Mutating a nanobody against an Intestinimonas HPr protein

Target, an HPr family phosphocarrier protein from Intestinimonas: MTTFPIQLTSVSDIKAFVDAASRLDCDVDVICGRYLVDGKSIMGLFSIDLSEPIHVQVQGSQAQADIFMRAIQKFLIK

Starting nanobody (VHH): QVQLVESGGGLVQAEGSLRLSCLVSGDYFSNYSRGWYRQAPGKQREFVARIGPGGSIDYADSVRGRFTISKDNSKKTLYLQMGSLQPEDTAVYYCRLTSFFVYWGQGTQVTVSS

A model of the two together, with the target as the first chain:
């Protein structure tokens, strides 16, 4: 399980994120405040305040997390 | 609001069996994805089994053939039947339920002695 911060600022960013998450063969959880949202659910991501800090948990191997981070690298926060 | 409570854990000898339950309180919909994860001491939490919204079932390779996931919608309960248990199955077992939001239970300890 790997956790890292991201920034999504537009509807286009959300769609790209969900598309990448949906191609991954493991669960992806998105943490926003007290809420945990399914990273494969576009409706879930539209329900949270993206101006707050958000984190991603890949519920799989480090290899799967690495694949996903490459797919979404433009959203990663250093 | 949804809360998940796991039960059925305990101490069991190798080659033994246990049945875990996850009771869902609050809203319960048939279209949720439902699953079990586990976390051994000092290890990352790992996938065990899942029932998707359409009823498809997946298992981790390490438990395939030994564990069976099932559900009873009328009782709002998810089950994990664990057979042929080995010491490496020792972990805290968590249930996970999702549609838009993700819910995790508090976990139930399973200890398999040799």
């Amino acid at each position: 399980m790997t956790t890292f911060p991201i920034q999504l600022t537009s509807v286009s960013d959300i769609k790209a994120f969900v598309d990448a998450a949906s191609r991954l063969d493991c669960d992806v959880d998105v943490i926003c405040g007290r809420y945990l949202v399914d990273g494969k659910s576009i409706m879930g991501l539209f329900s949270i305040d993206l101006s707050e800090p958000i984190h991603v948990q890949v519920q799989g191997s480090q290899a799967q997390a690495d694949i996903f981070m490459r797919a979404i690298q433009k959203f990663l926060i250093k | 609001q949804v809360q998940l409570v796991e039960s059925g854990g305990g101490l069991v000898q190798a080659e033994g069996s246990l049945r875990l339950s996850c009771l869902v309180s609050g809203d319960y919909f048939s279209n949720y994805s439902r699953g079990w994860y586990r976390q051994a001491p000092g290890k990352q939490r790992e996938f065990v089994a899942r029932i998707g919204p359409g009823g498809s079932i997946d298992y981790a390779d390490s438990v395939r053939g030994r564990f069976t996931i099932s559900k009873d919608n009328s009782k709002k309960t998810l089950y994990l039947q664990m057979g042929s248990l080995q010491p490496e199955d020792t972990a805290v077992y968590y249930c996970r339920l999702t549609s838009f939001f993700v819910y995790w239970g508090q976990g139930t300890q399973v200890t398999v002695s040799s």

The site ran from the target's acidic D27 and D29, along the strand from Y35 to D38, to the helical M43 and G44. In the binder's CDR3, F100 and V102 made backbone hydrogen bonds with target D38 and L36, respectively. F100 also rested on target M43 and G44, F101 lay against target Y35 and V37, and V102 fitted among target D29, L36, V37 and D38. Binder R96 formed salt bridges with target D27 and D29, while R50 of CDR2 paired with D27. The framework residues Y37, Q44 and W104 hydrogen-bonded to target D27, M1 and D29, respectively.

All structures and outcomes here were computed, by comparing predicted complexes, and none was measured. Numbering is sequential along each chain and follows no antibody scheme. Each mutant was made from and compared with the template, the best design up to that point, and its mutations were kept only where stated.

Mutant 1 combined R96S, S99R and F100M in CDR3 and gave a large predicted loss. It could not be placed reliably on the target, so its contacts were unknown. Serine cannot reproduce the salt bridges of R96 with target D27 and D29, a plausible cause, though the other mutations may have contributed.

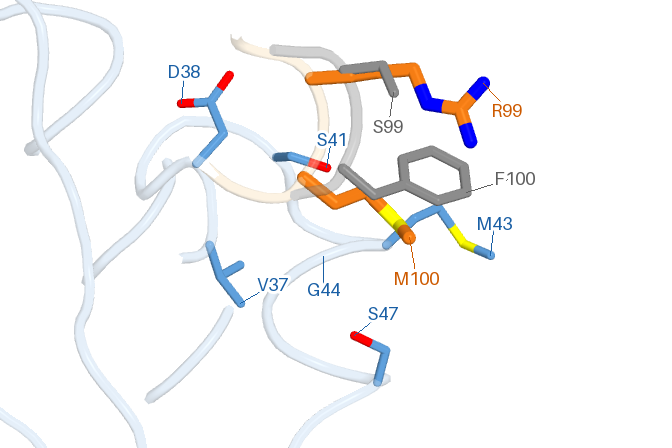
F100M and S99R are overlaid on the template's pose near target D38, S41, M43 and G44, with old side chains gray, new ones orange and target residues blue. Dashes in these pictures mark polar contacts in a single prediction; only those that persist from model to model count as bonds in the text.

Mutant 2, with R96Y, T98V and V102T, came out far behind in the prediction and had no dependable binding mode. Tyrosine removed a positive charge facing the target's aspartates, and threonine put a hydroxyl where V102 had packed against the strand. Either could have been costly, whereas T98 had only grazed target D38.

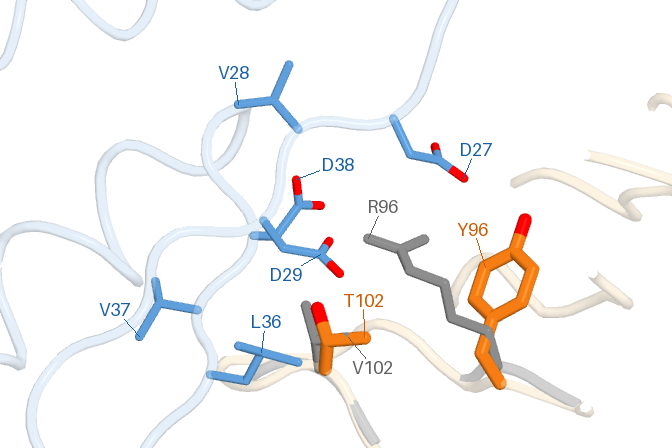
V102T and R96Y are overlaid on the template's pose beside target D27, D29 and L36.

Mutant 3 carried S33R in CDR1, G54D in CDR2 and F100D in CDR3, for a predicted gain. S33 had made no lasting contact, but R33 reached target D38 in a salt bridge. D100 preserved the backbone bond and the packing on target M43 and G44, and added a hydrogen bond to target S41. Aspartate often suits the start of a helix, which may have helped here. Position 54 stayed out of contact. The credit could not be divided, and this mutant became the template.

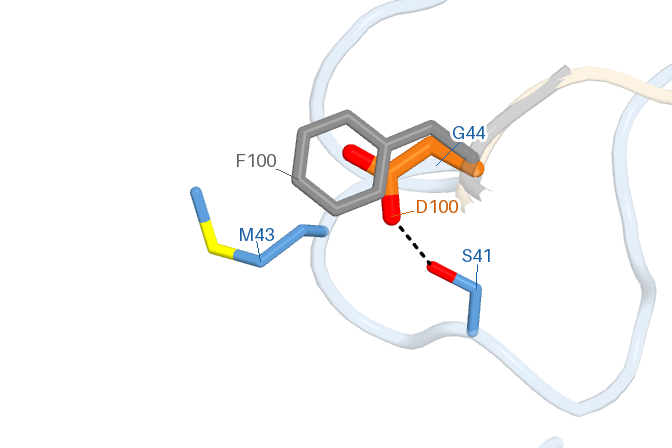
F100D is shown with target S41, M43 and G44.

Mutant 4, bearing D100E and V102A, was expected to be a much weaker binder. Glutamate kept the charge but lost the bond to target S41, perhaps because it was too long. Alanine held on to target L36 but no longer reached D29, V37 or D38. Binder Y37 also lost its packing on target Q59, and T98 its hydrogen bond to target D38. The backbone pairing survived, suggesting that it was insufficient without well-fitting side chains.

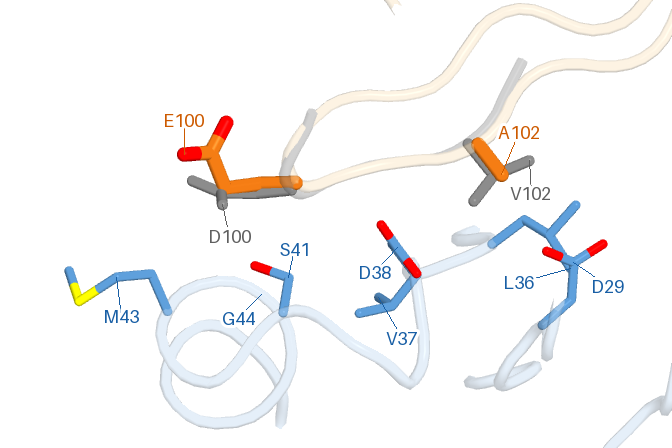
D100E and V102A appear with target D29, L36, D38 and S41.

In mutant 5, Y28T in CDR1 with G52I and I57T in CDR2 was predicted to be harmful. None of these positions engaged the target before or after. The hydrogen bond from T98 to target D38 disappeared, possibly through a shift in the loops, but direct contacts did not explain the result.

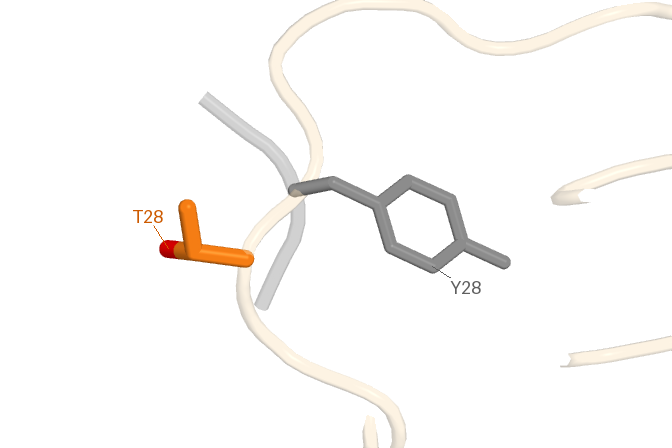
Y28T is shown, with no target residue near enough to draw.

Mutant 6 introduced R50S, D100N and F101Y and came out behind in the prediction. Serine gave up the salt bridge with target D27, and binder R33 switched from target D38 to D27. N100 made the same contacts as aspartate, without the charge, while Y101 retained the ring's packing and added a hydrogen bond to target S47. Poorer charge pairing may have outweighed that addition.

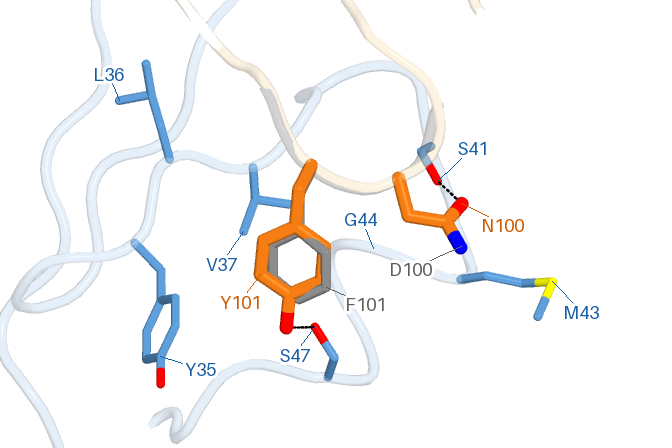
D100N and F101Y are drawn with target Y35, V37, S41 and S47.

Mutant 7 paired S99Y with V102H, and the predicted loss was large. No trustworthy complex emerged. Histidine is bigger and more polar than valine and may not have fitted between target D29 and the strand, while tyrosine added bulk where S99 had only brushed target D38 and S41.

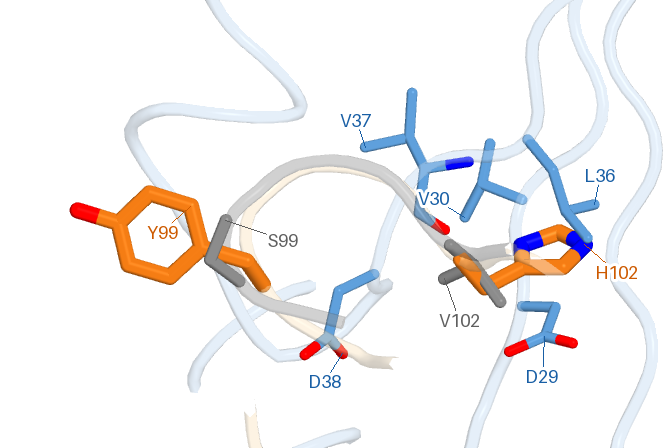
V102H and S99Y are superimposed on the template's pose near target D29, L36 and D38.

Mutant 8, with R33V and D100G, was expected to bind more weakly. Valine could not form the salt bridge with target D38. Glycine kept the backbone bond but had no side chain to offer target S41, M43 or G44, and T98 went from hydrogen bonding with target D38 to simple packing. This supported the inference that R33, D100 or both had driven the gain in mutant 3.

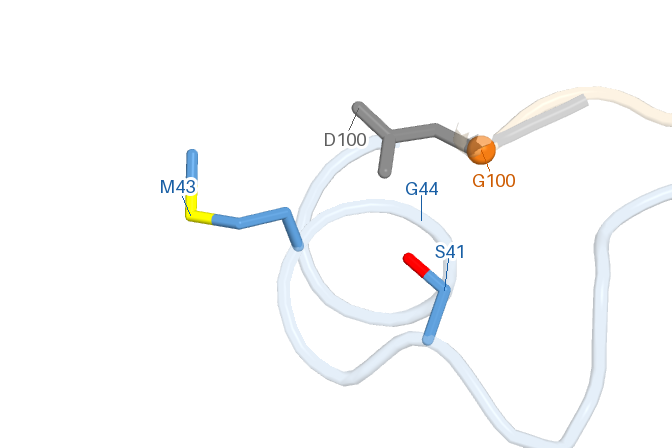
D100G is shown beside target S41, M43 and G44.

In mutant 9, R96L, S99T and F101N were together predicted to be very harmful, and the binder's position became uncertain. Leucine offered no charge to target D27 and D29, and a small amide replaced the ring that had covered target Y35 and V37. Both ionic and hydrophobic contacts probably suffered.

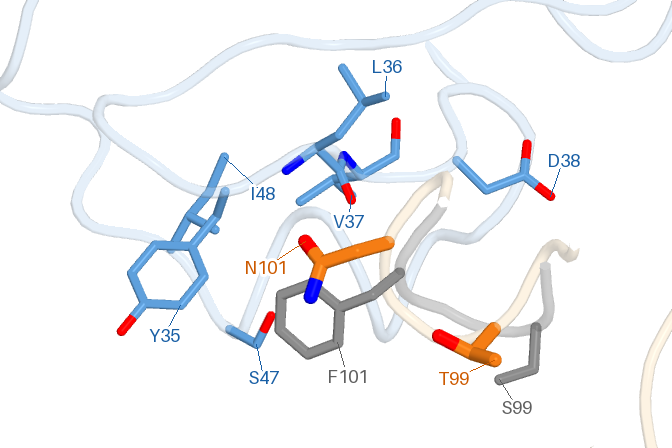
F101N and S99T are overlaid on the template's pose near target Y35, V37 and D38.

Mutant 10 carried S99Y, F101Y and V102A and fell far behind in the prediction, without a reliable placement. Y101 had been accommodated in mutant 6, which pointed toward the added bulk at position 99, the reduced strand packing at position 102, or both.

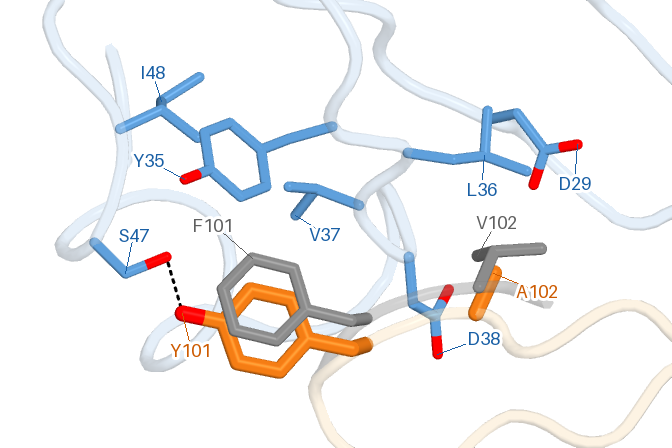
F101Y and V102A appear with target Y35, L36, V37 and S47.

Mutant 11 brought together R33Y, T98V and F101A, for another large predicted loss. Its complex was too uncertain to interpret. In the template, R33 and T98 had both made polar contacts with target D38, and their replacements lacked the charge and the hydroxyl, respectively. Alanine also removed the ring facing target Y35 and V37.

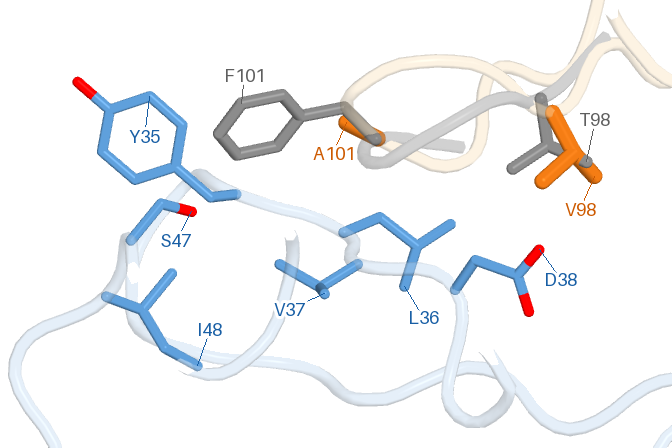
F101A and T98V are superimposed on the template's pose beside target Y35, V37 and D38.

Mutant 12, with R96H and F101I, was expected to be a far weaker binder and found no convincing position on the target. Histidine is shorter than arginine and mostly neutral, so it was probably a poor partner for target D27 and D29. Isoleucine remained hydrophobic but lacked the flat face of phenylalanine.

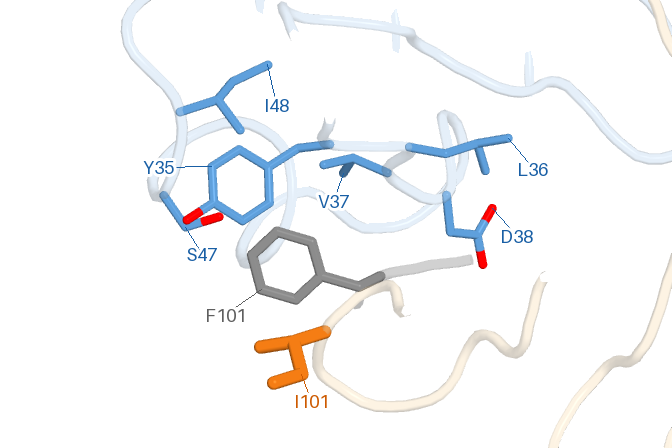
F101I is drawn with target Y35, V37, S47 and I48.

Mutant 13 changed the same positions with R96Y and F101W and likewise came out far behind in the prediction. Its contacts could not be assigned. Keeping an aromatic residue at 101 did not rescue a design lacking R96, although the larger indole may have been a problem in itself.

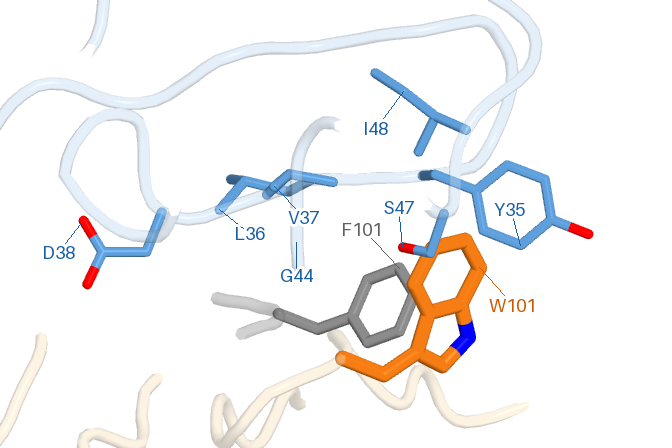
F101W is shown among target Y35, V37, G44 and S47.

In mutant 14, R50P, S99D and D100Y produced a large predicted loss. Proline removed the salt bridge with target D27 and may have strained the binder's backbone, though R33 picked up a bridge to D27. Y100 still lay against target M43 and G44 but made no bond to S41. D99 remained at the margin, where its charge may have been repelled by target D38.

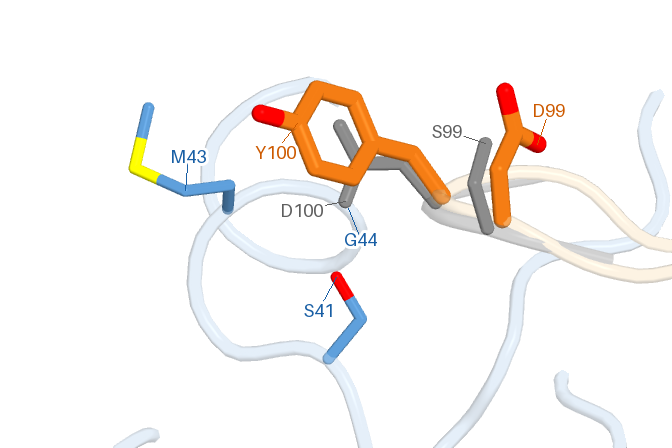
D100Y and S99D appear with target S41, M43 and G44.

The R96G and S99R pair of mutant 15 was predicted to be very harmful and left the binding mode unresolved. As in mutant 1, an arginine at 99 did not make up for the one removed from 96. The charge apparently had to sit where it could reach target D27 and D29.

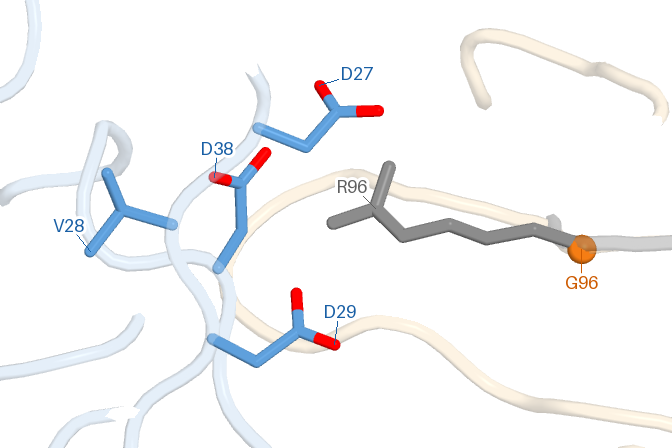
R96G is overlaid on the template's pose near target D27 and D29.

Mutant 16 carried Y32H, G52I and T98N, which were predicted to be harmless but brought no gain, so the template stayed. Asparagine took over threonine's hydrogen bond to target D38, and positions 32 and 52 remained off the interface. Framework W104 lost its contacts with target D29 and Q59, suggesting that they were dispensable.

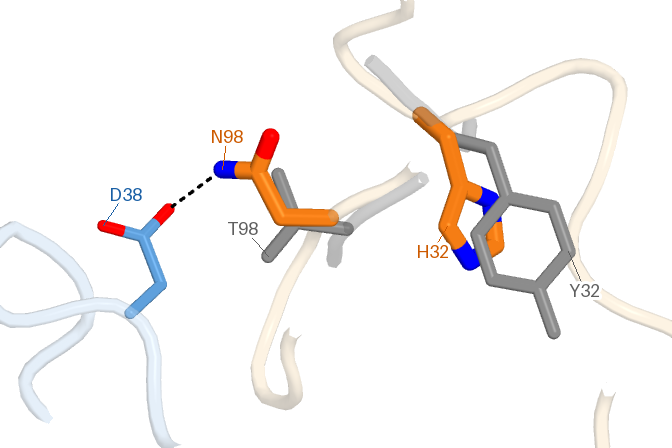
T98N and Y32H are shown with target D38.

Mutant 17 altered CDR1 with F29I, N31T and R34L and came out ahead in the prediction. Neither the old nor the new residues held a contact with the target. Nearby R33 moved its salt bridge from target D38 to D27, T98 exchanged its hydrogen bond with target D38 for packing, and V102 drew away from target V37. These shifts did not clearly explain the gain, which may have reflected the shape of CDR1. All three mutations entered the template.

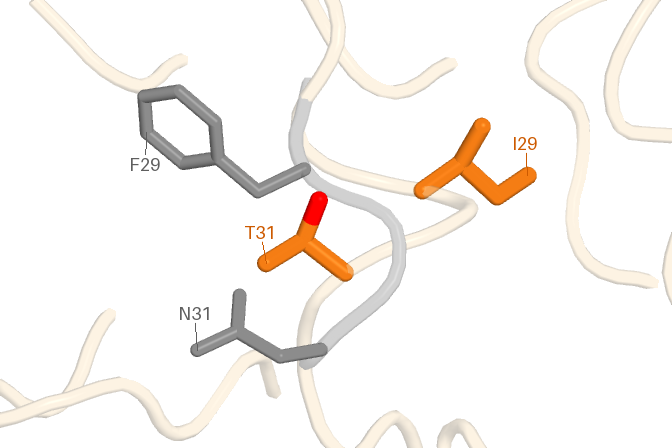
F29I and N31T are shown with the earlier binder laid onto the mutant's pose and no target residue in range.

Mutant 18 added Y28T and Y32H, also in CDR1, and was expected to be a stronger binder. Neither position engaged the target before or after, but R33 now bridged target D38 as well as D27, so the loop may have presented it better. Both mutations were kept. They had appeared separately in mutants 5 and 16 without a gain, a reminder that a combination's outcome need not apply to each of its parts.

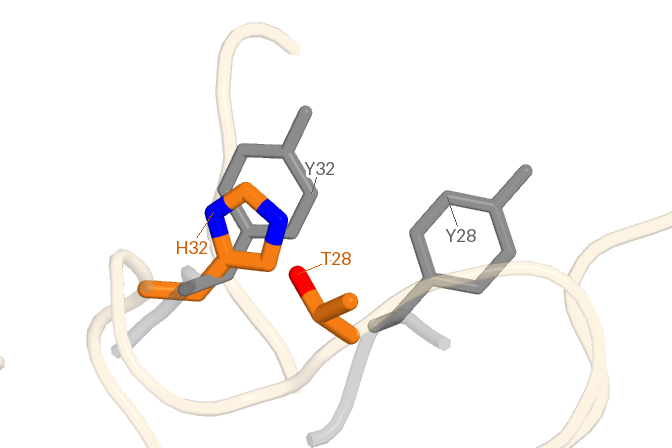
Y28T and Y32H are shown, with no target residue close enough to include.

Mutant 18 was the best design overall and came out far ahead of the starting nanobody in the prediction, with a confidently modelled interface. It carried Y28T, F29I, N31T, Y32H, S33R, R34L, G54D and F100D.

Final nanobody: QVQLVESGGGLVQAEGSLRLSCLVSGDTISTHRLGWYRQAPGKQREFVARIGPDGSIDYADSVRGRFTISKDNSKKTLYLQMGSLQPEDTAVYYCRLTSDFVYWGQGTQVTVSS

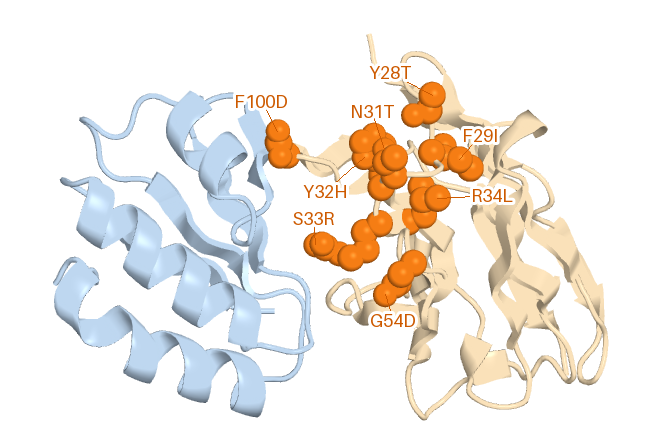
The whole final complex is shown with the target pale blue, the binder pale orange and the side chains that differ from the start as orange spheres.

The predictions favored a binder that paired its CDR3 backbone with target L36 and D38 and met the surrounding aspartates with arginines. R96 served target D27 and D29, R50 served D27, and R33 spanned D27 and D38, with framework Y37 and Q44 adding hydrogen bonds. Along CDR3, the preferred side chains were a short, acidic D100 to bond with target S41, an aromatic F101 against target Y35 and V37, and a compact, hydrophobic V102 beside target L36. Position 98 appeared to accept either threonine or asparagine, and further gains came from CDR1 residues around R33 that made no contact themselves.

The predictions disfavored removing any of those arginines, especially R96, shrinking V102 or making it polar, and replacing D100 or the ring of F101. Every change at S99 also came with a large predicted loss, though always alongside a mutation at a main contact. Because no mutation was tested alone, these preferences were inferred from combinations, with the most consistent support for keeping R96 and V102.